# Reading a minibinder interface through side-chain replacements

The target is dimethyladenosine transferase from Actinomycetes, possibly one domain of it: MSTTARPGTPTAALVSRRVVVGAPPSVIFALLAAPGEHAALDGTGEIQGVVDGPQRLESGSVFRMRMKGYTTTNTVVEFEDGALIAWRHRGRHVWRWQLRAVPGGTEVTETFDYTAKRTRRLVELAGFPRRAGTAIDRTLTALQARFA

The starting design is a 76-residue minibinder: MIVRLRIKVIDDDGNEKYYDTEIDEDDDSDKLPVDLDVDLDDFESLSGEDTDEEMVVKAKKKKGDGRMYVKIEYLD

Predicted structure:
Amino acid sequence: MSTTARPGTPTAALVSRRVVVGAPPSVIFALLAAPGEHAALDGTGEIQGVVDGPQRLESGSVFRMRMKGYTTTNTVVEFEDGALIAWRHRGRHVWRWQLRAVPGGTEVTETFDYTAKRTRRLVELAGFPRRAGTAIDRTLTALQARFA
Amino acid sequence: MIVRLRIKVIDDDGNEKYYDTEIDEDDDSDKLPVDLDVDLDDFESLSGEDTDEEMVVKAKKKKGDGRMYVKIEYLD
């Protein structure tokens, strides 16, 4: 049954994980804002390097990353220096990082947000949210180990 | 903003179907404006790819031998 009472309002669709990392927010943010550092942190295993973009990201930055067998174009759409950086993939999903100072370091939250994708059921059928969750777990573990 | 899509479906009987459609990215709908004539709940994933140019899903029936292929090209 079609409903006209809530036309097109999306329910949030995201996968998110949170850890504490033993470094200040500014140190962690510097890594996230440097595309050249992303391959070393990448839990997907797919990032091969930077195609182009600035060495340090800011609001509205566009950067392209070489992956295994393809290239992604990313635009920074959320940015608060030291606290928040998010970029939107051309396929409309968003990778978001949130940093909050806590005793012992920084509470780091990484999110794969696919709320804006029109094809959510196909995205889920393709396994992207599950693979994103696995990648996030690996990335956050590596980040913790780096500053252990 | 209006985004144009080209969609190819190969259903579990091997029929190829094509759709040209548009979506409004400012509209909060999470549904395609076309009916692909496939019950996605009957399938489970084999593989998926999402690049700058397209999303590709390959799937198989949960029961039986049928397979499905969907490609969505982002024309904008």
């Amino acid at each position: 049954m079609s409903t006209t009472a809530r036309p097109g309002t999306p329910t949030a669709a995201l996968v998110s994980r949170r850890v504490v990392v033993g470094a200040p927010p500014s140190v962690i943010f510097a890594l996230l804002a440097a595309p050249g550092e992303h391959a070393a942190l990448d839990g997907t295993g797919e990032i091969q390097g930077v195609v182009d973009g600035p060495q340090r990201l800011e609001s509205g930055s566009v950067f392209r990353m070489r992956m295994k067998g393809y290239t992604t174009t990313n635009t920074v759409v959320e940015f608060e220096d030291g606290a928040l950086i998010a970029w939107r993939h051309r396929g409309r999903h968003v990778w978001r990082w949130q940093l909050r100072a806590v005793p012992g370091g920084t509470e780091v939250t990484e999110t794969f947000d696919y709320t804006a994708k029109r094809t959510r059921r196909l995205v889920e059928l393709a396994g992207f949210p599950r693979r994103a969750g696995t990648a996030i777990d690996r990335t956050l573990t590596a980040l913790q180990a780096r500053f252990a | 903003m209006i985004v144009r899509l080209r969609i190819k479906v190969i259903d579990d009987d091997g029929n190829e179907k094509y759709y040209d459609t548009e979506i409004d990215e400012d509209d909060d709908s999470d549904k395609l404006p076309v009916d692909l004539d496939v019950d996605l709940d009957d399938f489970e994933s084999l593989s998926g790819e999402d690049t700058d140019e397209e999303m590709v899903v390959k799937a198989k029936k949960k029961k039986g031998d049928g397979r499905m292929y969907v490609k969505i090209e982002y024309l904008d």

The site centres on a helical stretch of the target that offers both positive charges (Lys117, Arg118, Arg120, Arg121) and a hydrophobic patch (Leu122, Leu125, Ala126, Phe128). Beside it lie a strand spanning Tyr70 to Thr73 and the region around Arg90 and Arg92. The starting binder faces the charges with acidic loops and covers the patch mainly with its strands.

All structures and binding effects here are computed, not measured. Each mutant is built on and compared with the current lead, the best design so far.

## K31F

With the starting design as the baseline, K31F lowers predicted affinity. The binder's loop residue Lys31 only grazes target Arg118, and the mutant cannot be placed reliably, so the contacts do not explain the loss.

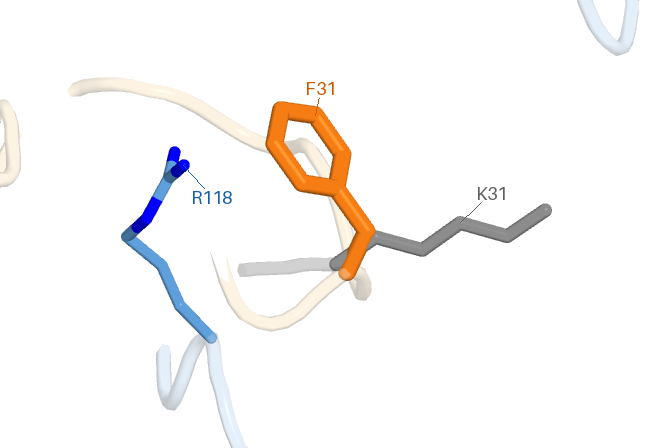
K31F beside target Arg118, with the old side chain gray, the new one orange and the target blue. Each close-up shows one of several predicted models, with close polar atoms joined by dashes; the discussion ignores those that don't recur across predictions.

## M55Y

The M55Y mutant is predicted to be a weaker binder than the current lead. Met55, on binder strand 4, rests against target Leu122 and Phe128. Tyrosine's placement is uncertain, but its rigid, polar-tipped ring may fit this patch less well than flexible methionine.

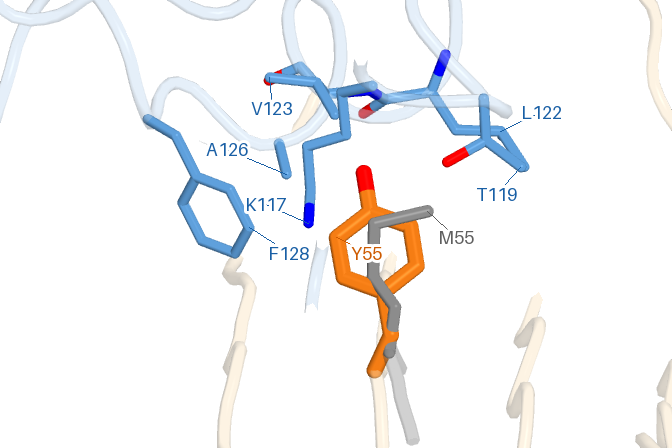
M55Y among target residues including Leu122, Ala126 and Phe128.

## S29W and L40W

S29W and L40W leave the binder's modelled hold looser. In the lead's loops, Ser29 hydrogen-bonds through its backbone to target Arg118, while Leu40 lies against target Arg121 and Leu122. No dependable pose emerges, and either bulky tryptophan could be responsible.

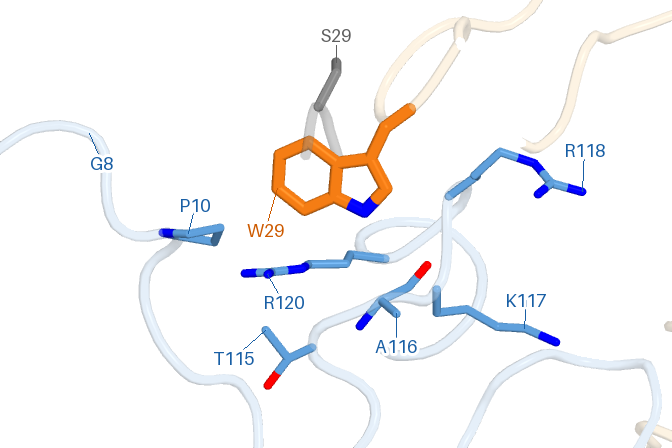
S29W near target Lys117, Arg118 and Arg120.

## E25D, L32F, E49L and D52R

The binder bearing E25D, L32F, E49L and D52R underperforms the current lead in the prediction. Binder Glu25 and Glu49 make little contact, Leu32 touches target Thr119, and Asp52 hydrogen-bonds to target Thr73. Reversing a negative charge near this arginine-rich site may hurt, but no replacement is isolated and the new pose is uncertain.

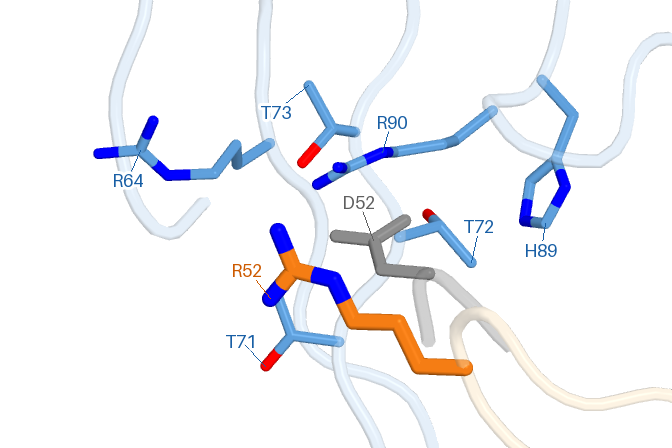
D52R, laid onto the earlier design's pose, near target Arg64, Thr73 and Arg90.

## E49Y

Once E49Y is made, the predicted interaction is undermined. Glu49, on binder strand 3, only brushes target Phe128. An aromatic partner for that ring might seem attractive, but the mutant has no reliable pose, and the cause remains unclear.

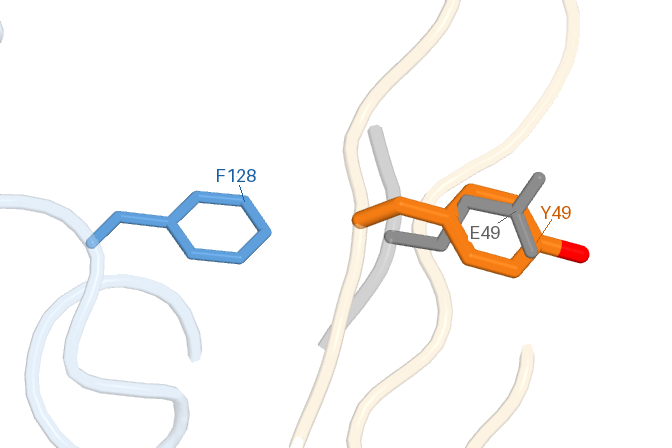
E49Y beside target Phe128.

## I23W, D28L, D52L and V57Y

With I23W, D28L, D52L and V57Y in place, the binder is expected to fall far short of the current lead. Binder Ile23 lies against target Arg118, which Asp28 skims, and Val57 sits on the hydrophobic patch. The new arrangement is uncertain. Larger rings may crowd these contacts, and leucine cannot supply Asp52's side-chain hydrogen bonds.

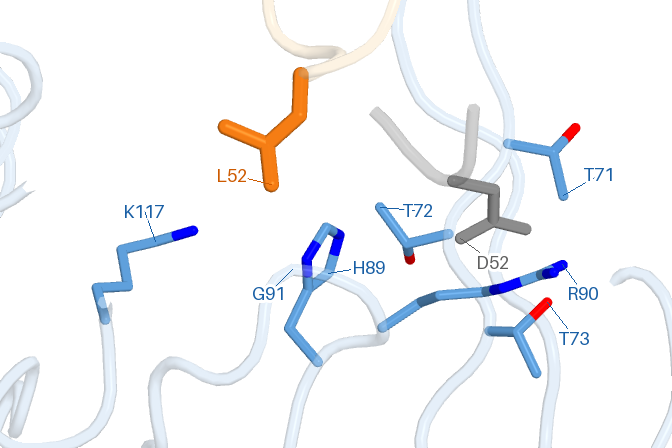
D52L, laid onto the earlier design's pose, near target Thr71, Thr72 and Thr73.

## E49A

Against the current lead, still the starting design, E49A greatly raises predicted affinity. Alanine touches target Phe128 as lightly as glutamate does, so the benefit may be indirect. Elsewhere, binder Met1 meets target Arg92, Leu5 meets Leu122, and Glu25 bonds to the backbone of Arg118, although other bonds to that arginine disappear. E49A is carried forward.

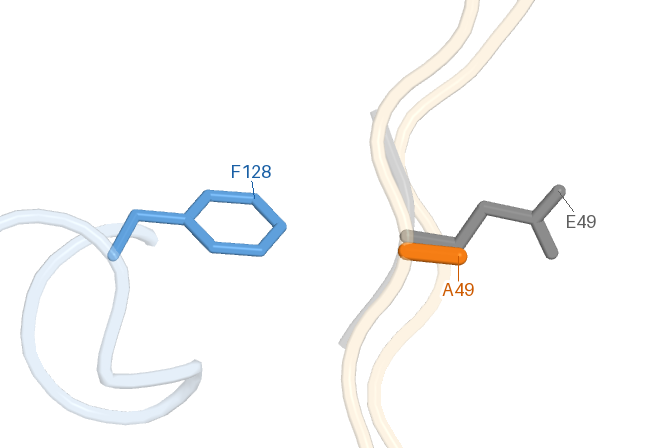
E49A beside target Phe128.

## I23W and E25I

The mutant with I23W and E25I is predicted to be a far weaker binder than the current lead. Binder Trp23 loses isoleucine's packing against target Arg118. Binder Ile25 trades glutamate's hydrogen bonds with target Arg118 and Thr119 for contact with Arg92. This pair alone cannot show which change is costly.

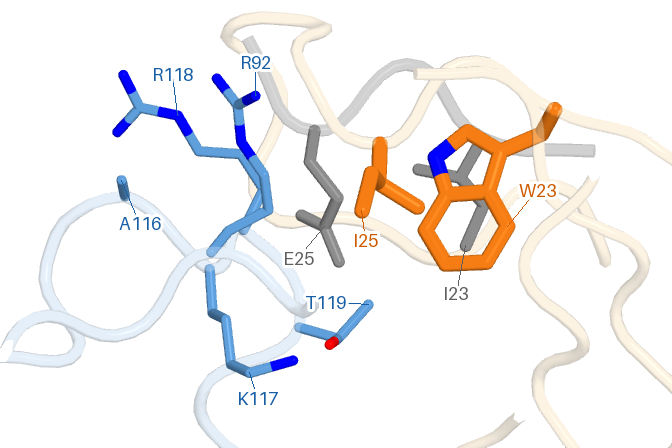
E25I and I23W near target Arg92, Arg118 and Thr119.

## L32F, F43Y, A49V and K63S

L32F, F43Y, A49V and K63S leave the computed hold far looser. Of these binder positions, only Leu32 is closely engaged, against target Thr119 and Leu122. Phenylalanine may be too large there, but without a trustworthy pose the other replacements remain suspects too.

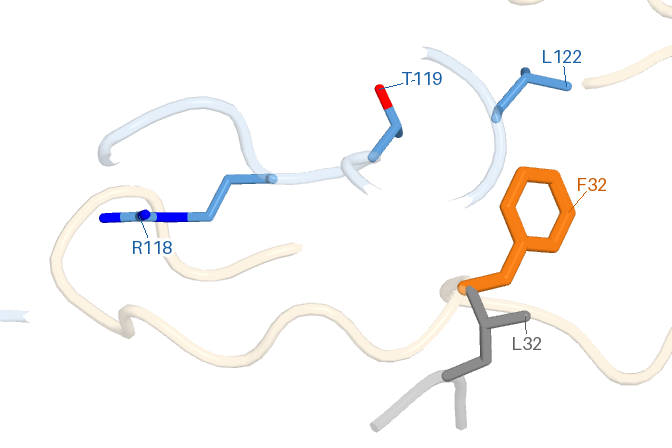
L32F near target Arg118, Thr119 and Leu122.

## E25I, S29D, A49E and V70I

The binder bearing E25I, S29D, A49E and V70I is predicted to outperform the current lead. Its Ile25 rests on target Arg92 and Thr119, Asp29 bonds through its backbone to Arg118, and Ile70 keeps valine's contact with Leu122. Binder Asp28 also gains a salt bridge to target Lys117.

All four replacements are carried forward, including the return to a barely engaged Glu49, though not every member of a favorable group necessarily helps.

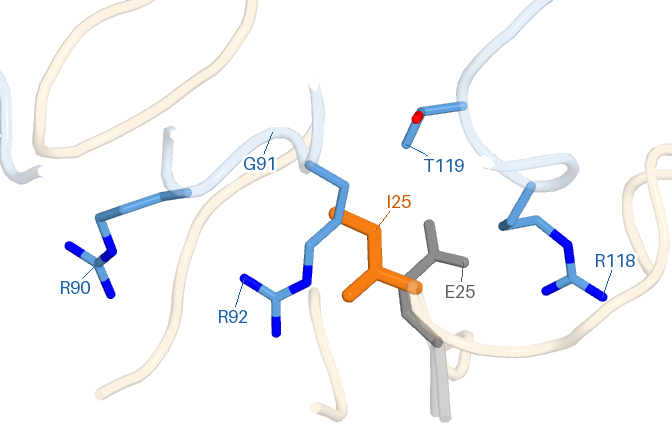
E25I near target Arg92 and Thr119, with the old binder laid onto the new pose.

## D28V

Once D28V is made, the modelled interaction is severely undermined. The binder's loop loses its salt bridge to target Lys117, and valine merely grazes target Pro10. Binder Ile23 and Ile25 also lose packing, suggesting that the charge pair helps position this whole segment.

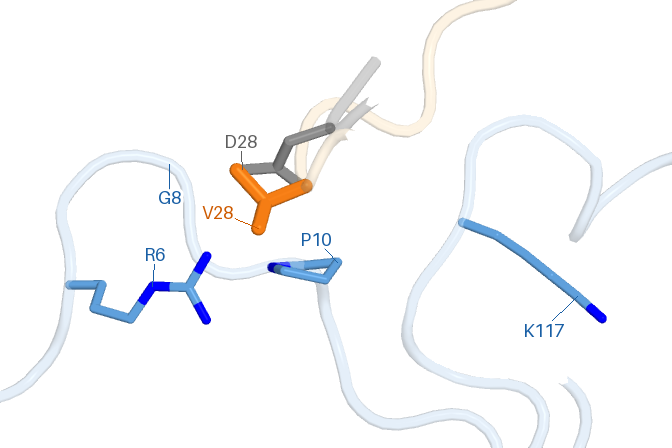
D28V near target Pro10 and Lys117.

## D26T, L40F, D41P and E44F

With D26T, L40F, D41P and E44F in place, the binder is predicted to underperform the current lead by a wide margin. Binder Asp26 and Asp41 form salt bridges with target Arg92 and Arg121, respectively. Leu40 also touches Arg121, while Glu44 skims target Leu125. The mutant's pose is unresolved, but losing both bridging acids is a plausible cost, and proline may distort its loop.

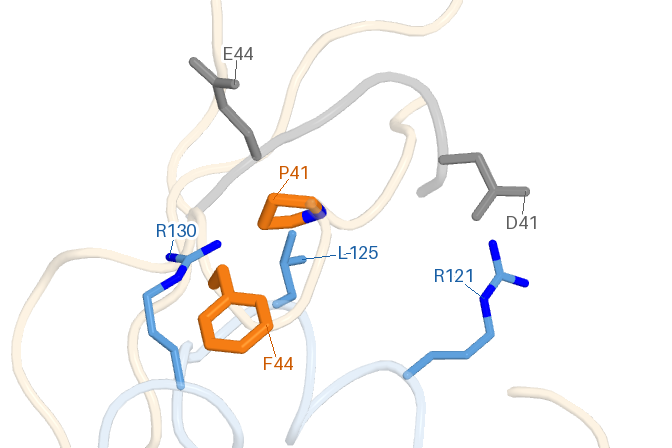
E44F and D41P, laid onto the earlier design's pose, near target Arg121, Leu125 and Arg130.

## D29S and V57I

Relative to the current lead, D29S and V57I raise predicted affinity. Binder Ile57, one carbon larger than valine, reaches target Leu122 while retaining Leu125 and Ala126. Binder Ser29 adds a backbone-to-backbone hydrogen bond with target Arg118, and neighboring Asp30 gains a salt bridge to Arg120. Fuller packing, a better-seated loop or both could explain the gain, and both replacements are kept.

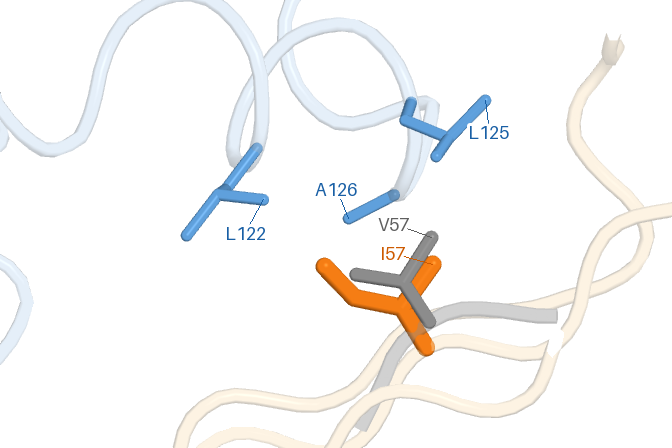
V57I beside target Leu122, Leu125 and Ala126.

## I25E

Set against the current lead, the I25E mutant is a far weaker binder in the prediction. Glutamate hydrogen-bonds to the target backbone from Lys117 to Thr119 but leaves Arg92, and binder Asp26 and Asp28 lose their salt bridges. In this lead, isoleucine appears to support a loop arrangement worth more than the new hydrogen bonds.

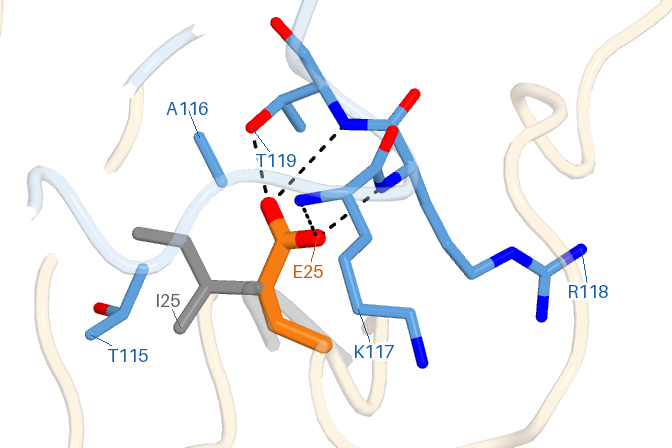
I25E near target Lys117, Arg118 and Thr119, with the old binder laid onto the new pose.

## D39A and D52E

D39A and D52E leave the predicted hold much looser. Binder Ala39 gives up a salt bridge to target Arg121, although binder Asp37 gains one. Glu52 keeps aspartate's charge and bonds to target Thr73, yet loses the Arg64 salt bridge and the Thr71 backbone bond. Side-chain length may matter here, but the two effects cannot be separated.

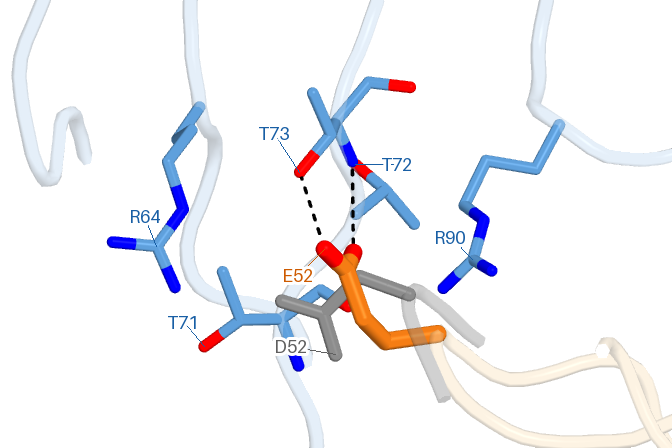
D52E near target Arg64, Thr71, Thr73 and Arg90.

## E49N and I70S

The binder bearing E49N and I70S is computed to perform far below the current lead. Binder Glu49 is peripheral, whereas Ile70, on strand 5, lies against target Leu122. Small, polar serine probably sacrifices that packing, though the pose is uncertain and Asn49 may contribute.

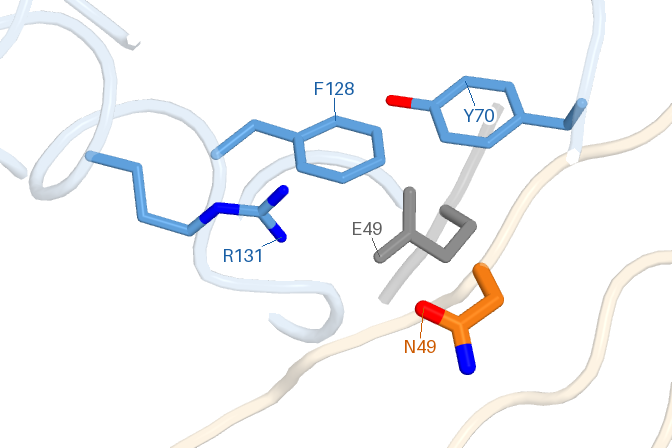
E49N, laid onto the earlier design's pose, near target Tyr70, Phe128 and Arg131.

## What this target wants from a binder

The best design is the lead obtained with D29S and V57I: MIVRLRIKVIDDDGNEKYYDTEIDIDDDSDKLPVDLDVDLDDFESLSGEDTDEEMVIKAKKKKGDGRMYIKIEYLD

Its net changes from the start are E25I, V57I and V70I. It has a confidently modelled interface and is predicted to bind far better than the starting design.

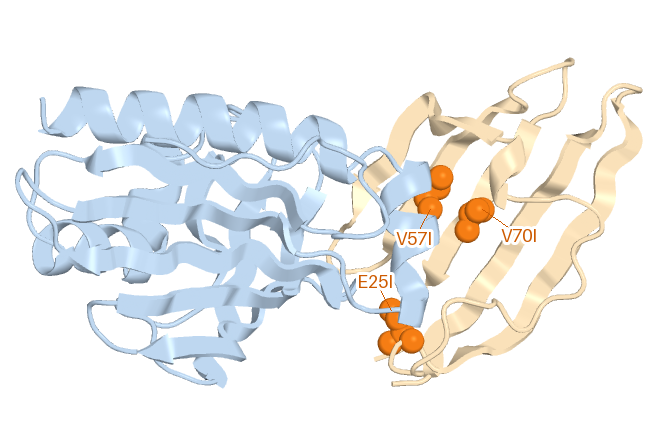
The final complex, with the target pale blue, the binder pale orange and side chains that differ from the start as orange spheres.

The predictions favor acidic loops facing the target's positive charges. Binder Asp26 pairs with target Arg92, Asp27 with Arg118, Asp28 with Lys117, Asp30 with Arg120, Asp39 and Asp41 with Arg121, and Asp52 with Arg64. Among these, Asp28 has the most direct support. More acid is not always preferred, since the final design favors isoleucine over glutamate at binder position 25.

Over the target's hydrophobic patch, the predictions favor medium-sized nonpolar side chains: binder Leu32, Met55, Ile57 and Ile70. Position 49 is sensitive despite its slight contact. Alanine is favored there in the starting design but is untested in the final one.

The predictions argue against removing salt-bridging aspartates and against adding aromatic bulk. Every mutant that introduces an aromatic ring fares worse, although only those at binder positions 31, 49 and 55 are tested alone.